Substitutions in a nanobody directed at an archaeal PD-(D/E)XK endonuclease-like protein

The target was a PD-(D/E)XK endonuclease-like domain-containing protein, or possibly one domain of it, from Candidatus Woesearchaeota archaeon. The site combined a stretch of strand with neighbouring helices and loops.

Target sequence: MVGQQSEARLVNRWLAKFHRTDPQWTRVRLGQVANHKEAKMYSVILRWADAVFLHDGKIHIVEGKLRPAPGAFGQLELYAELIKVTPEFSQYKSWHVVQILLTPIVDLNMVEQAKKKGILYEVFNDF

Starting nanobody (VHH): QVQLVESGGGLVQAGGSLRLSCAVSGRTLNTFAMGWFRQAPGKEREFVATIRWSDGRTLYADSVKGRFTISRDTAKNMVFLQMNSLKIEDTALYYCAVSVVRVSGGYNYESNFFYWGQGTQVTVSS

The two are predicted to dock like this:
């Protein structure tokens, strides 16, 4: 799964360089359902964000994509809702959520769509 | 509808100075950075200097550090390049560029920039 390893490297290198001292987590399960047994019971699919970090009184949700695609916005929009009901983050329930699409390339149509959705389009090339 | 207009190029003796200016006109852009690239005849366009719009953080090519200074006027949507101690090797067509995306680490790749001016010629004579 070369693409997933490269996307993990993108996110991890970015966090290490720009958010090293911020509280952070990677591959973060979101939602109330904690495990596969409960997921089956309640008919939900377990979801993982690439990263979550805390900065400047806000909670940031990061999705890393080597090539941005429209599905990334759907993921980030869902994760912004799920984090509010994720028990591990309950102490941050009222914090403002920042959604970040992290990518090494510019796609101007995706930049414009991110802007309309209030999602930060962040470019990082050196991973 | 978006135009970047460079000015301030010309002929100058080695050791001399020039100041380049670039203004953005037309449609309003969400500017994240502006900068300068240059292209000598027969060579690829190369990074010279860029400035991040939000906080003025600068980045310079190694070949121009200490000699060139980039600055910005956010109210006028302008960027400037003060070029001191000019060398014959600085002879090139200098392009102004605008980035409309947020970039981590610095704006030193040509692919970070979507809008480009037509260029202003700088010629350094011996």
């Amino acid at each position: 799964m070369v693409g997933q390893q490269s996307e993990a490297r993108l996110v991890n290198r970015w966090l290490a360089k720009f958010h090293r001292t911020d509280p952070q987590w990677t591959r973060v399960r979101l939602g109330q359902v904690a495990n596969h047994k409960e997921a089956k019971m309640y008919s939900v699919i377990l979801r993982w964000a690439d990263a979550v970090f805390l900065h400047d009184g806000k909670i940031h949700i990061v999705e890393g994509k080597l090539r941005p695609a429209p599905g990334a916005f759907g993921q980030l929009e869902l994760y912004a809702e799920l984090i509010k009901v994720t028990p591990e983050f309950s102490q941050y329930k009222s914090w403002h959520v920042v959604q970040i699409l992290l990518t090494p390339i510019v796609d101007l149509n995706m930049v414009e769509q991110a802007k309309k959705k209030g999602i930060l389009y962040e470019v990082f090339n050196d991973f | 509808q978006v135009q970047l207009v460079e000015s301030g190029g010309g002929l100058v003796q080695a050791g001399g100075s020039l100041r380049l200016s670039c203004a953005v006109s037309g449609r309003t852009l969400n500017t994240f950075a502006m900068g300068w690239f240059r292209q000598a005849p027969g060579k690829e366009r190369e990074f010279v200097a860029t400035i991040r719009w939000s906080d003025g953080r600068t980045l310079y090519a190694d070949s121009v550090k200490g000699r060139f200074t980039i600055s910005r006027d956010t109210a006028k949507n302008m960027v400037f390049l003060q070029m001191n101690s000019l060398k014959i090797e600085d002879t090139a067509l200098y392009y102004c560029a605008v980035s409309v995306v947020r970039v981590s680490g610095g704006y030193n790749y040509e692919s970070n920039f979507f809008y480009w001016g037509q260029g202003t010629q700088v010629t350094v004579s011996s």

All structures were computed, and every effect reported here reflects a prediction of interface quality rather than a measurement. Numbering is sequential along each chain and follows no antibody scheme. Each trial modified the best design so far and was compared with it.

Trial 1. R102Y/F114Y, in CDR3, was predicted to impair binding severely. Binder R102 had formed a salt bridge with target E122 and a backbone hydrogen bond with target V123, while binder F114 lay against target L108. The variant could not be placed reliably on the target. Losing the charge pair was a plausible cause, although neither substitution was tested alone. The starting design was retained.

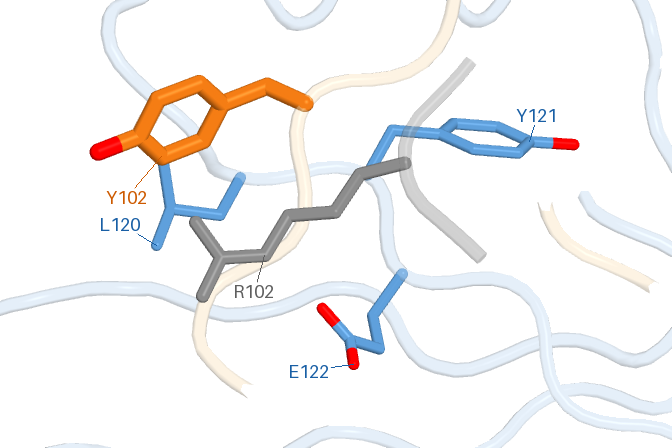
R102Y near target L120, Y121 and E122, with the old side chain in gray, the new one in orange and target residues in blue. These views use one predicted model apiece and draw its polar contacts as dashes; the text follows the consensus of the predictions, so the two can differ.

Trial 2. With Y109D/F114V, predicted affinity rose, and both CDR3 substitutions were carried forward. Binder V114 touched target V106 as well as L108, suggesting that a compact aliphatic side chain suited this hydrophobic patch. Binder D109, however, only grazed target N125 and lacked the tyrosine's hydrogen bond to target D126. Binder N112 also lost its hydrogen bond to N125. The new contacts pointed to the valine, but its contribution was not isolated.

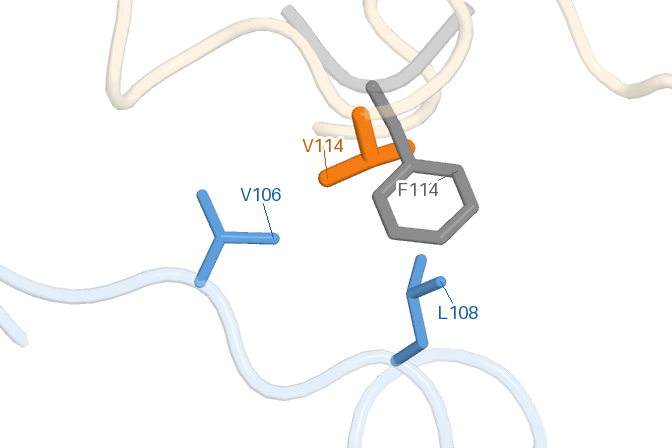
F114V beside target V106 and L108.

Trial 3. S111E/F113M/V114F underperformed badly in silico and was discarded. In CDR3, S111 had only brushed target V106 and N125, F113 had made no lasting contact, and V114 had rested on target V106 and L108. No dependable binding mode emerged. Phenylalanine at 114 had been tolerated in the starting design, so its return was not an obvious explanation.

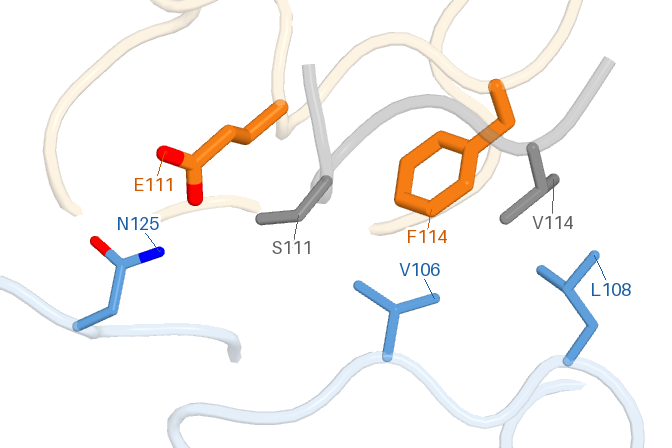
V114F and S111E with target V106, L108 and N125.

Trial 4. T31I/F32Y left predicted affinity essentially unchanged and was not adopted. Neither CDR1 position engaged the target consistently before or after, which probably explained the tolerance. Binder V101 lost a contact with target Y121 at no evident cost.

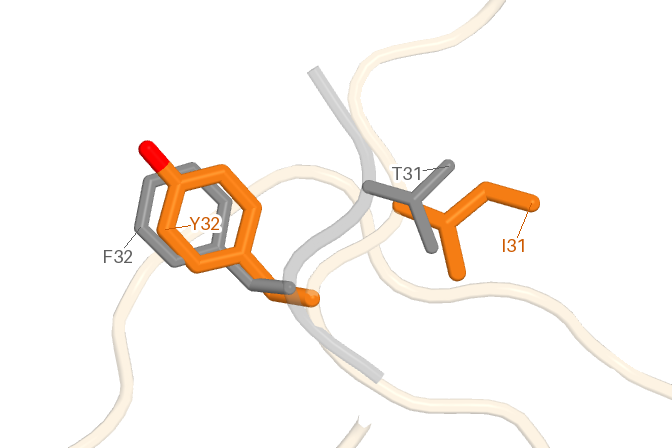
T31I and F32Y, with no target residue close enough to be drawn.

Trial 5. D109R was predicted to boost binding and gave the new best design so far. Where the aspartate had scarcely reached target N125, the arginine lay against it and formed a salt bridge with target D126. Binder N112 regained its hydrogen bond to N125. A long, positive side chain appeared to complement this acidic loop better than a short, negative one.

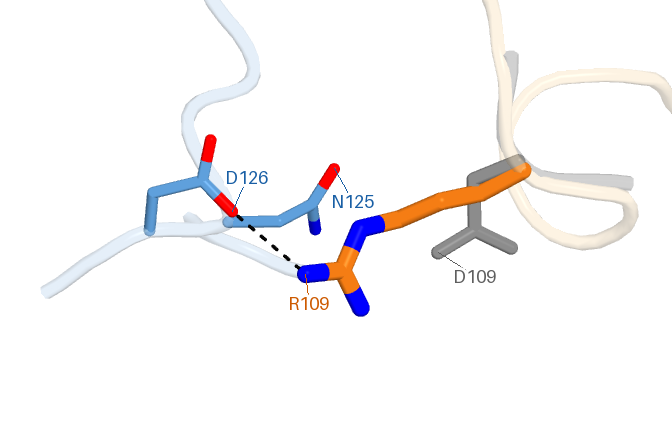
D109R beside target N125 and D126.

Trial 6. Predicted affinity fell sharply with N112L/V114H, which was dropped. In CDR3, leucine could not reproduce the hydrogen bond from N112 to target N125 and only skimmed target V106 and V123. Binder H114 touched target V106 and L108, placing a polar ring on a hydrophobic surface. Binder R109 gained a hydrogen bond to N125 but lost its salt bridge with target D126. Either substitution could have been responsible.

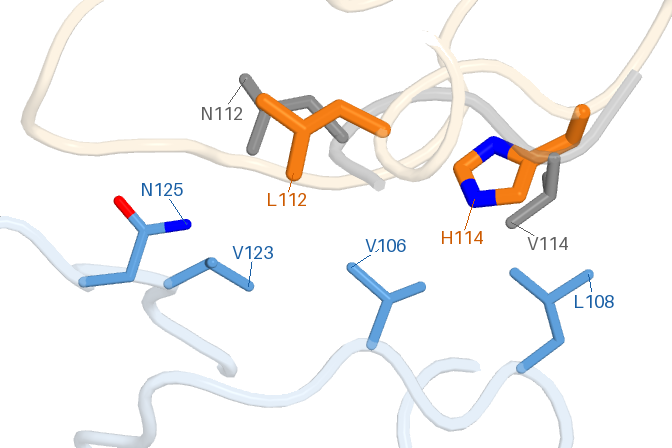
V114H and N112L with target V106, L108, V123 and N125.

Trial 7. V103I/S104N was predicted to diminish binding greatly and was not kept. Binder V103 had rested on target V123. Binder S104 had hydrogen-bonded to target W14 and E122, sat against target F18 and F124, and paired with the backbone of V123. The variant yielded no credible complex, perhaps because two larger side chains crowded this closely fitted part of CDR3.

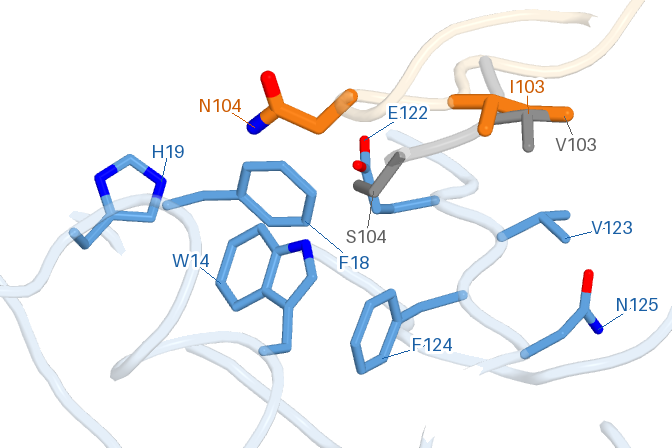
S104N and V103I with target W14, F18 and the E122–N125 segment.

Trial 8. S99T/V101A/N108R outperformed the best design so far in silico, and all three CDR3 substitutions were carried forward. Binder A101 kept the valine's contacts with target V106 and Y121 but gave up those with target V111 and V123. Binder T99 came into marginal contact with V106, binder position 108 still had no stable contact, and binder Y115 now settled against target L108. The smaller alanine may have let the loop seat differently, but the gain could not be assigned to one substitution.

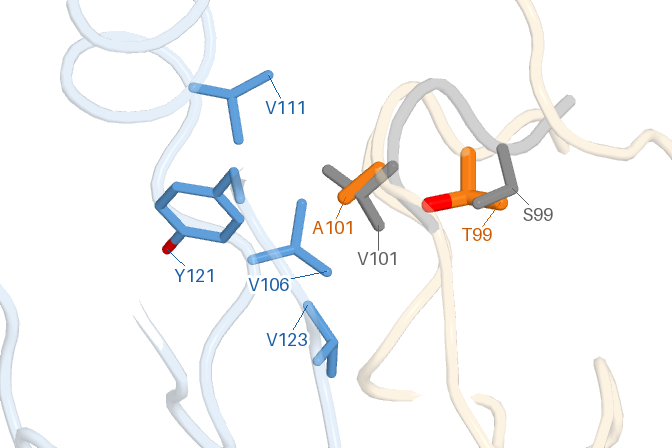
V101A and S99T with target V106, V111, Y121 and V123.

Trial 9. Predicted affinity was much lower with V103H, so the valine stayed. The histidine still lay on target V123, and new hydrogen bonds appeared from binder S104 to target E122 and from binder R109 to target N125. The contacts therefore did not explain the drop. A larger, polar ring may have fitted poorly against the hydrophobic V123.

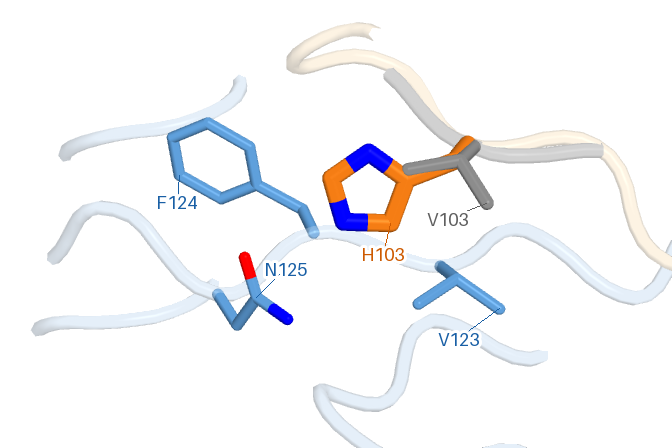
V103H beside target V123, F124 and N125.

Trial 10. N30Y/S104Y/Y115L underperformed in silico and was set aside. Binder Y104 kept the backbone pairing and the hydrogen bond to target E122, and packed against target W14, F18 and F124, but lacked the serine's hydrogen bond to W14. Binder L115 had only a faint contact with target L108. In CDR1, Y30 lost the asparagine's slight contact with target K115, and R27 lost a salt bridge with target E112, which binder L29 now touched. Any of these losses could have contributed.

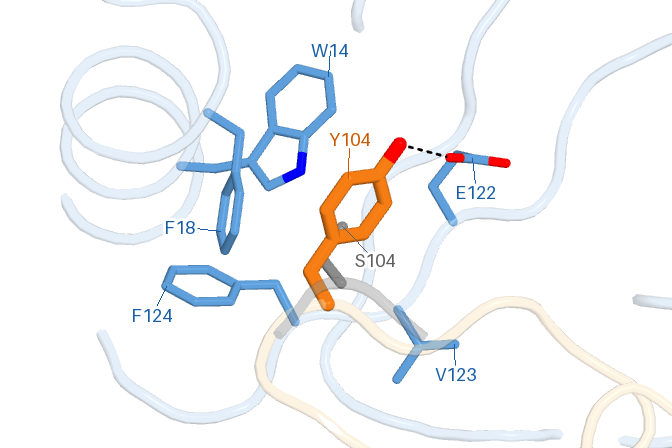
S104Y with target W14, F18, E122, V123 and F124.

Trial 11. G105R, in CDR3, was predicted to impair binding strongly and was rejected. The glycine had lightly touched target F18. The arginine formed a salt bridge with target D126 but also pressed against the positively charged target K17, and binder S104 gained a hydrogen bond to the backbone of target V123. Charge repulsion, or the loss of glycine's backbone freedom, may have outweighed the new bonds.

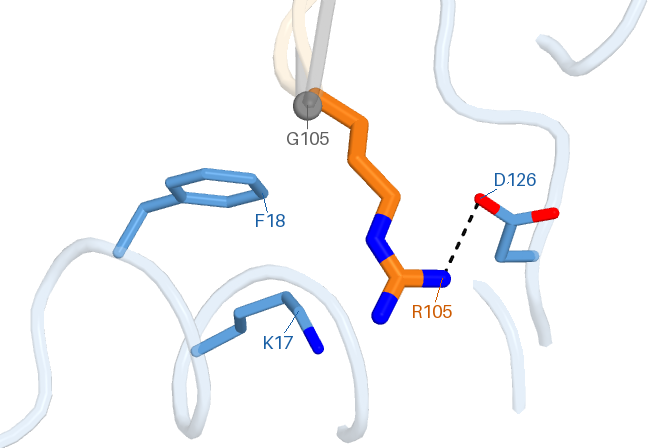
G105R with target K17, F18 and D126.

Trial 12. With S104R alone, predicted affinity fell, and the serine was retained. The arginine kept the backbone pairing and the contact with target F18, and made a salt bridge with target E122. However, contacts with target W14 and F124 disappeared, and binder R102 no longer packed against E122. An extra charge pair apparently did not compensate for the close fit of a small hydroxyl side chain.

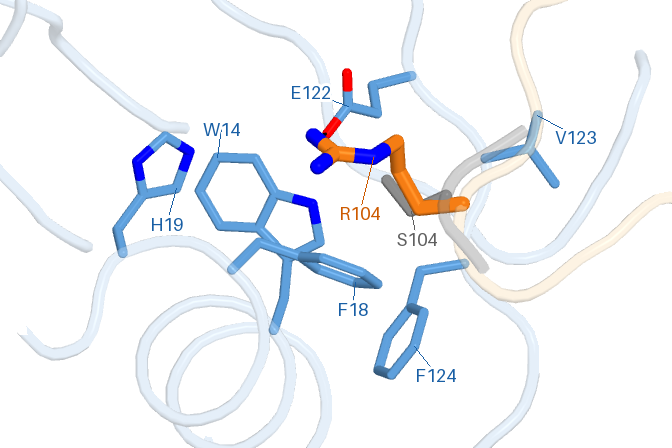
S104R with target W14, F18, H19 and the E122–F124 segment.

Trial 13. N30D/S104D was predicted to diminish binding and was not carried forward. Binder D104 preserved the backbone pairing and the hydrogen bond to target W14, but brought negative charge close to target E122, probably unfavorably. Binder R102 again lost its packing on E122. In CDR1, D30 formed a salt bridge with target K115, while R27 lost its own with target E112 and L29 came to touch that residue.

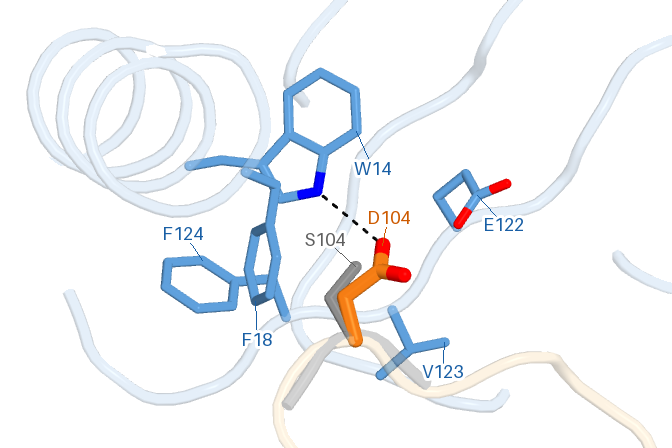
S104D with target W14, F18, E122, V123 and F124.

Trial 14. Predicted affinity was lower for R109G, and the arginine stayed. Glycine gave up both the packing on target N125 and the salt bridge with target D126. Together with trial 5, this supported a direct contribution from the arginine side chain.

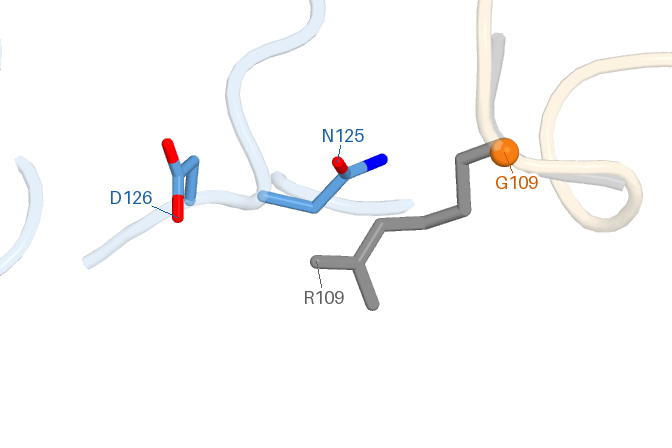
R109G near target N125 and D126.

Trial 15. S104R/G105A/Y115R underperformed by a wide margin in silico and was discarded. It replaced the serine bonded to target W14 and E122, the glycine beside target F18 and the tyrosine lying on target L108. No convincing complex was obtained. S104R alone had been less damaging, suggesting that one or both of the other substitutions added to the penalty.

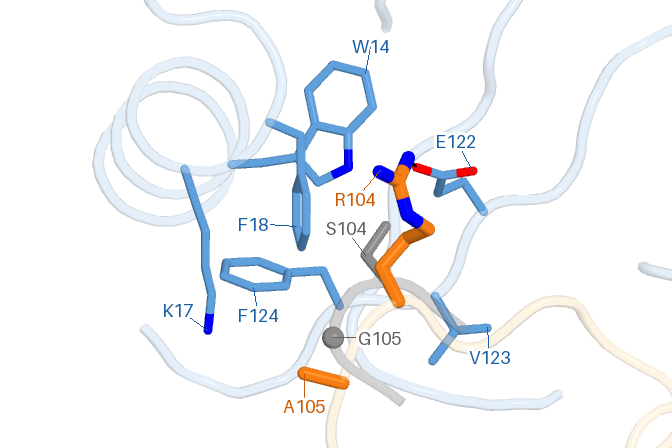
S104R and G105A with target W14, K17, F18 and the E122–F124 segment.

Trial 16. For V103L/R109K, predicted affinity dropped steeply, and neither substitution was kept. Binder L103 still touched target V123, and binder S104 gained packing on target E122. Binder K109 hydrogen-bonded to the backbone of target N125 but, despite its charge, made no salt bridge with target D126. Removing the side chain at 109 had cost less, so the leucine probably shared the blame.

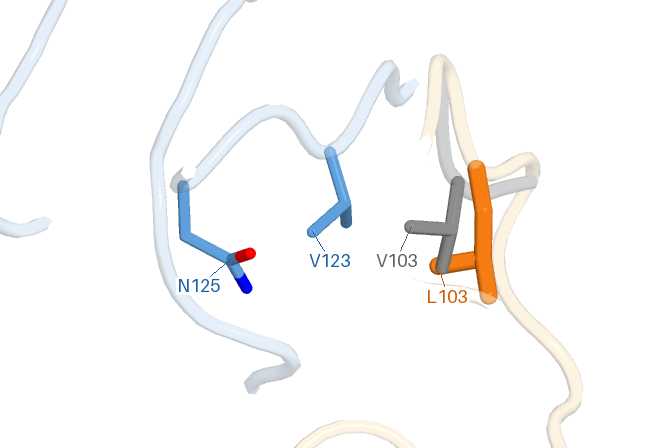
V103L beside target V123 and N125.

The best design overall came from trial 8 and carried S99T/V101A/N108R/Y109R/F114V relative to the start. Its predicted affinity was much higher than that of the starting nanobody, and its interface was modelled with confidence.

Final sequence: QVQLVESGGGLVQAGGSLRLSCAVSGRTLNTFAMGWFRQAPGKEREFVATIRWSDGRTLYADSVKGRFTISRDTAKNMVFLQMNSLKIEDTALYYCAVTVARVSGGYRRESNFVYWGQGTQVTVSS

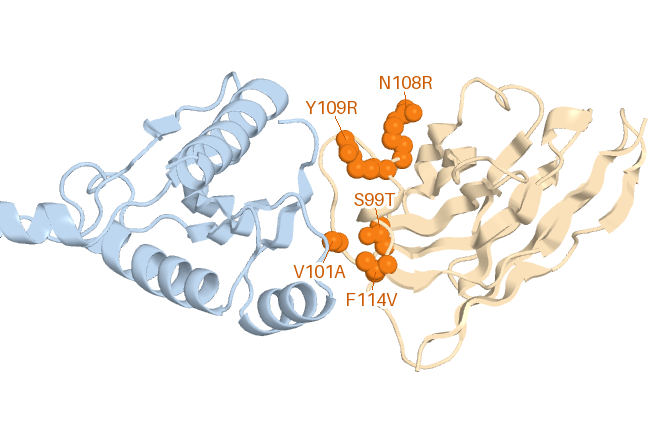
The final complex, with the target in pale blue, the binder in pale orange and the side chains that differ from the start as orange spheres.

The predictions favored a CDR3 running along the target strand, with binder R102 and S104 hydrogen-bonded to the backbone of target V123 and R102 paired with target E122. They favored valine at binder 103, a small hydroxyl side chain at 104 beside target W14 and F18, and glycine at 105. At the target's N125–D126 loop, arginine was preferred at binder 109, accompanied by a hydrogen-bonding asparagine at 112. The hydrophobic surface of target V106, L108 and Y121 was best served by compact binder A101 and V114 and aromatic Y115, although none was tested alone. Binder R27 added a salt bridge from CDR1 to target E112. The predictions argued against larger side chains at binder 103–105, like charges near target K17 or E122, and extra salt bridges gained at the expense of existing contacts.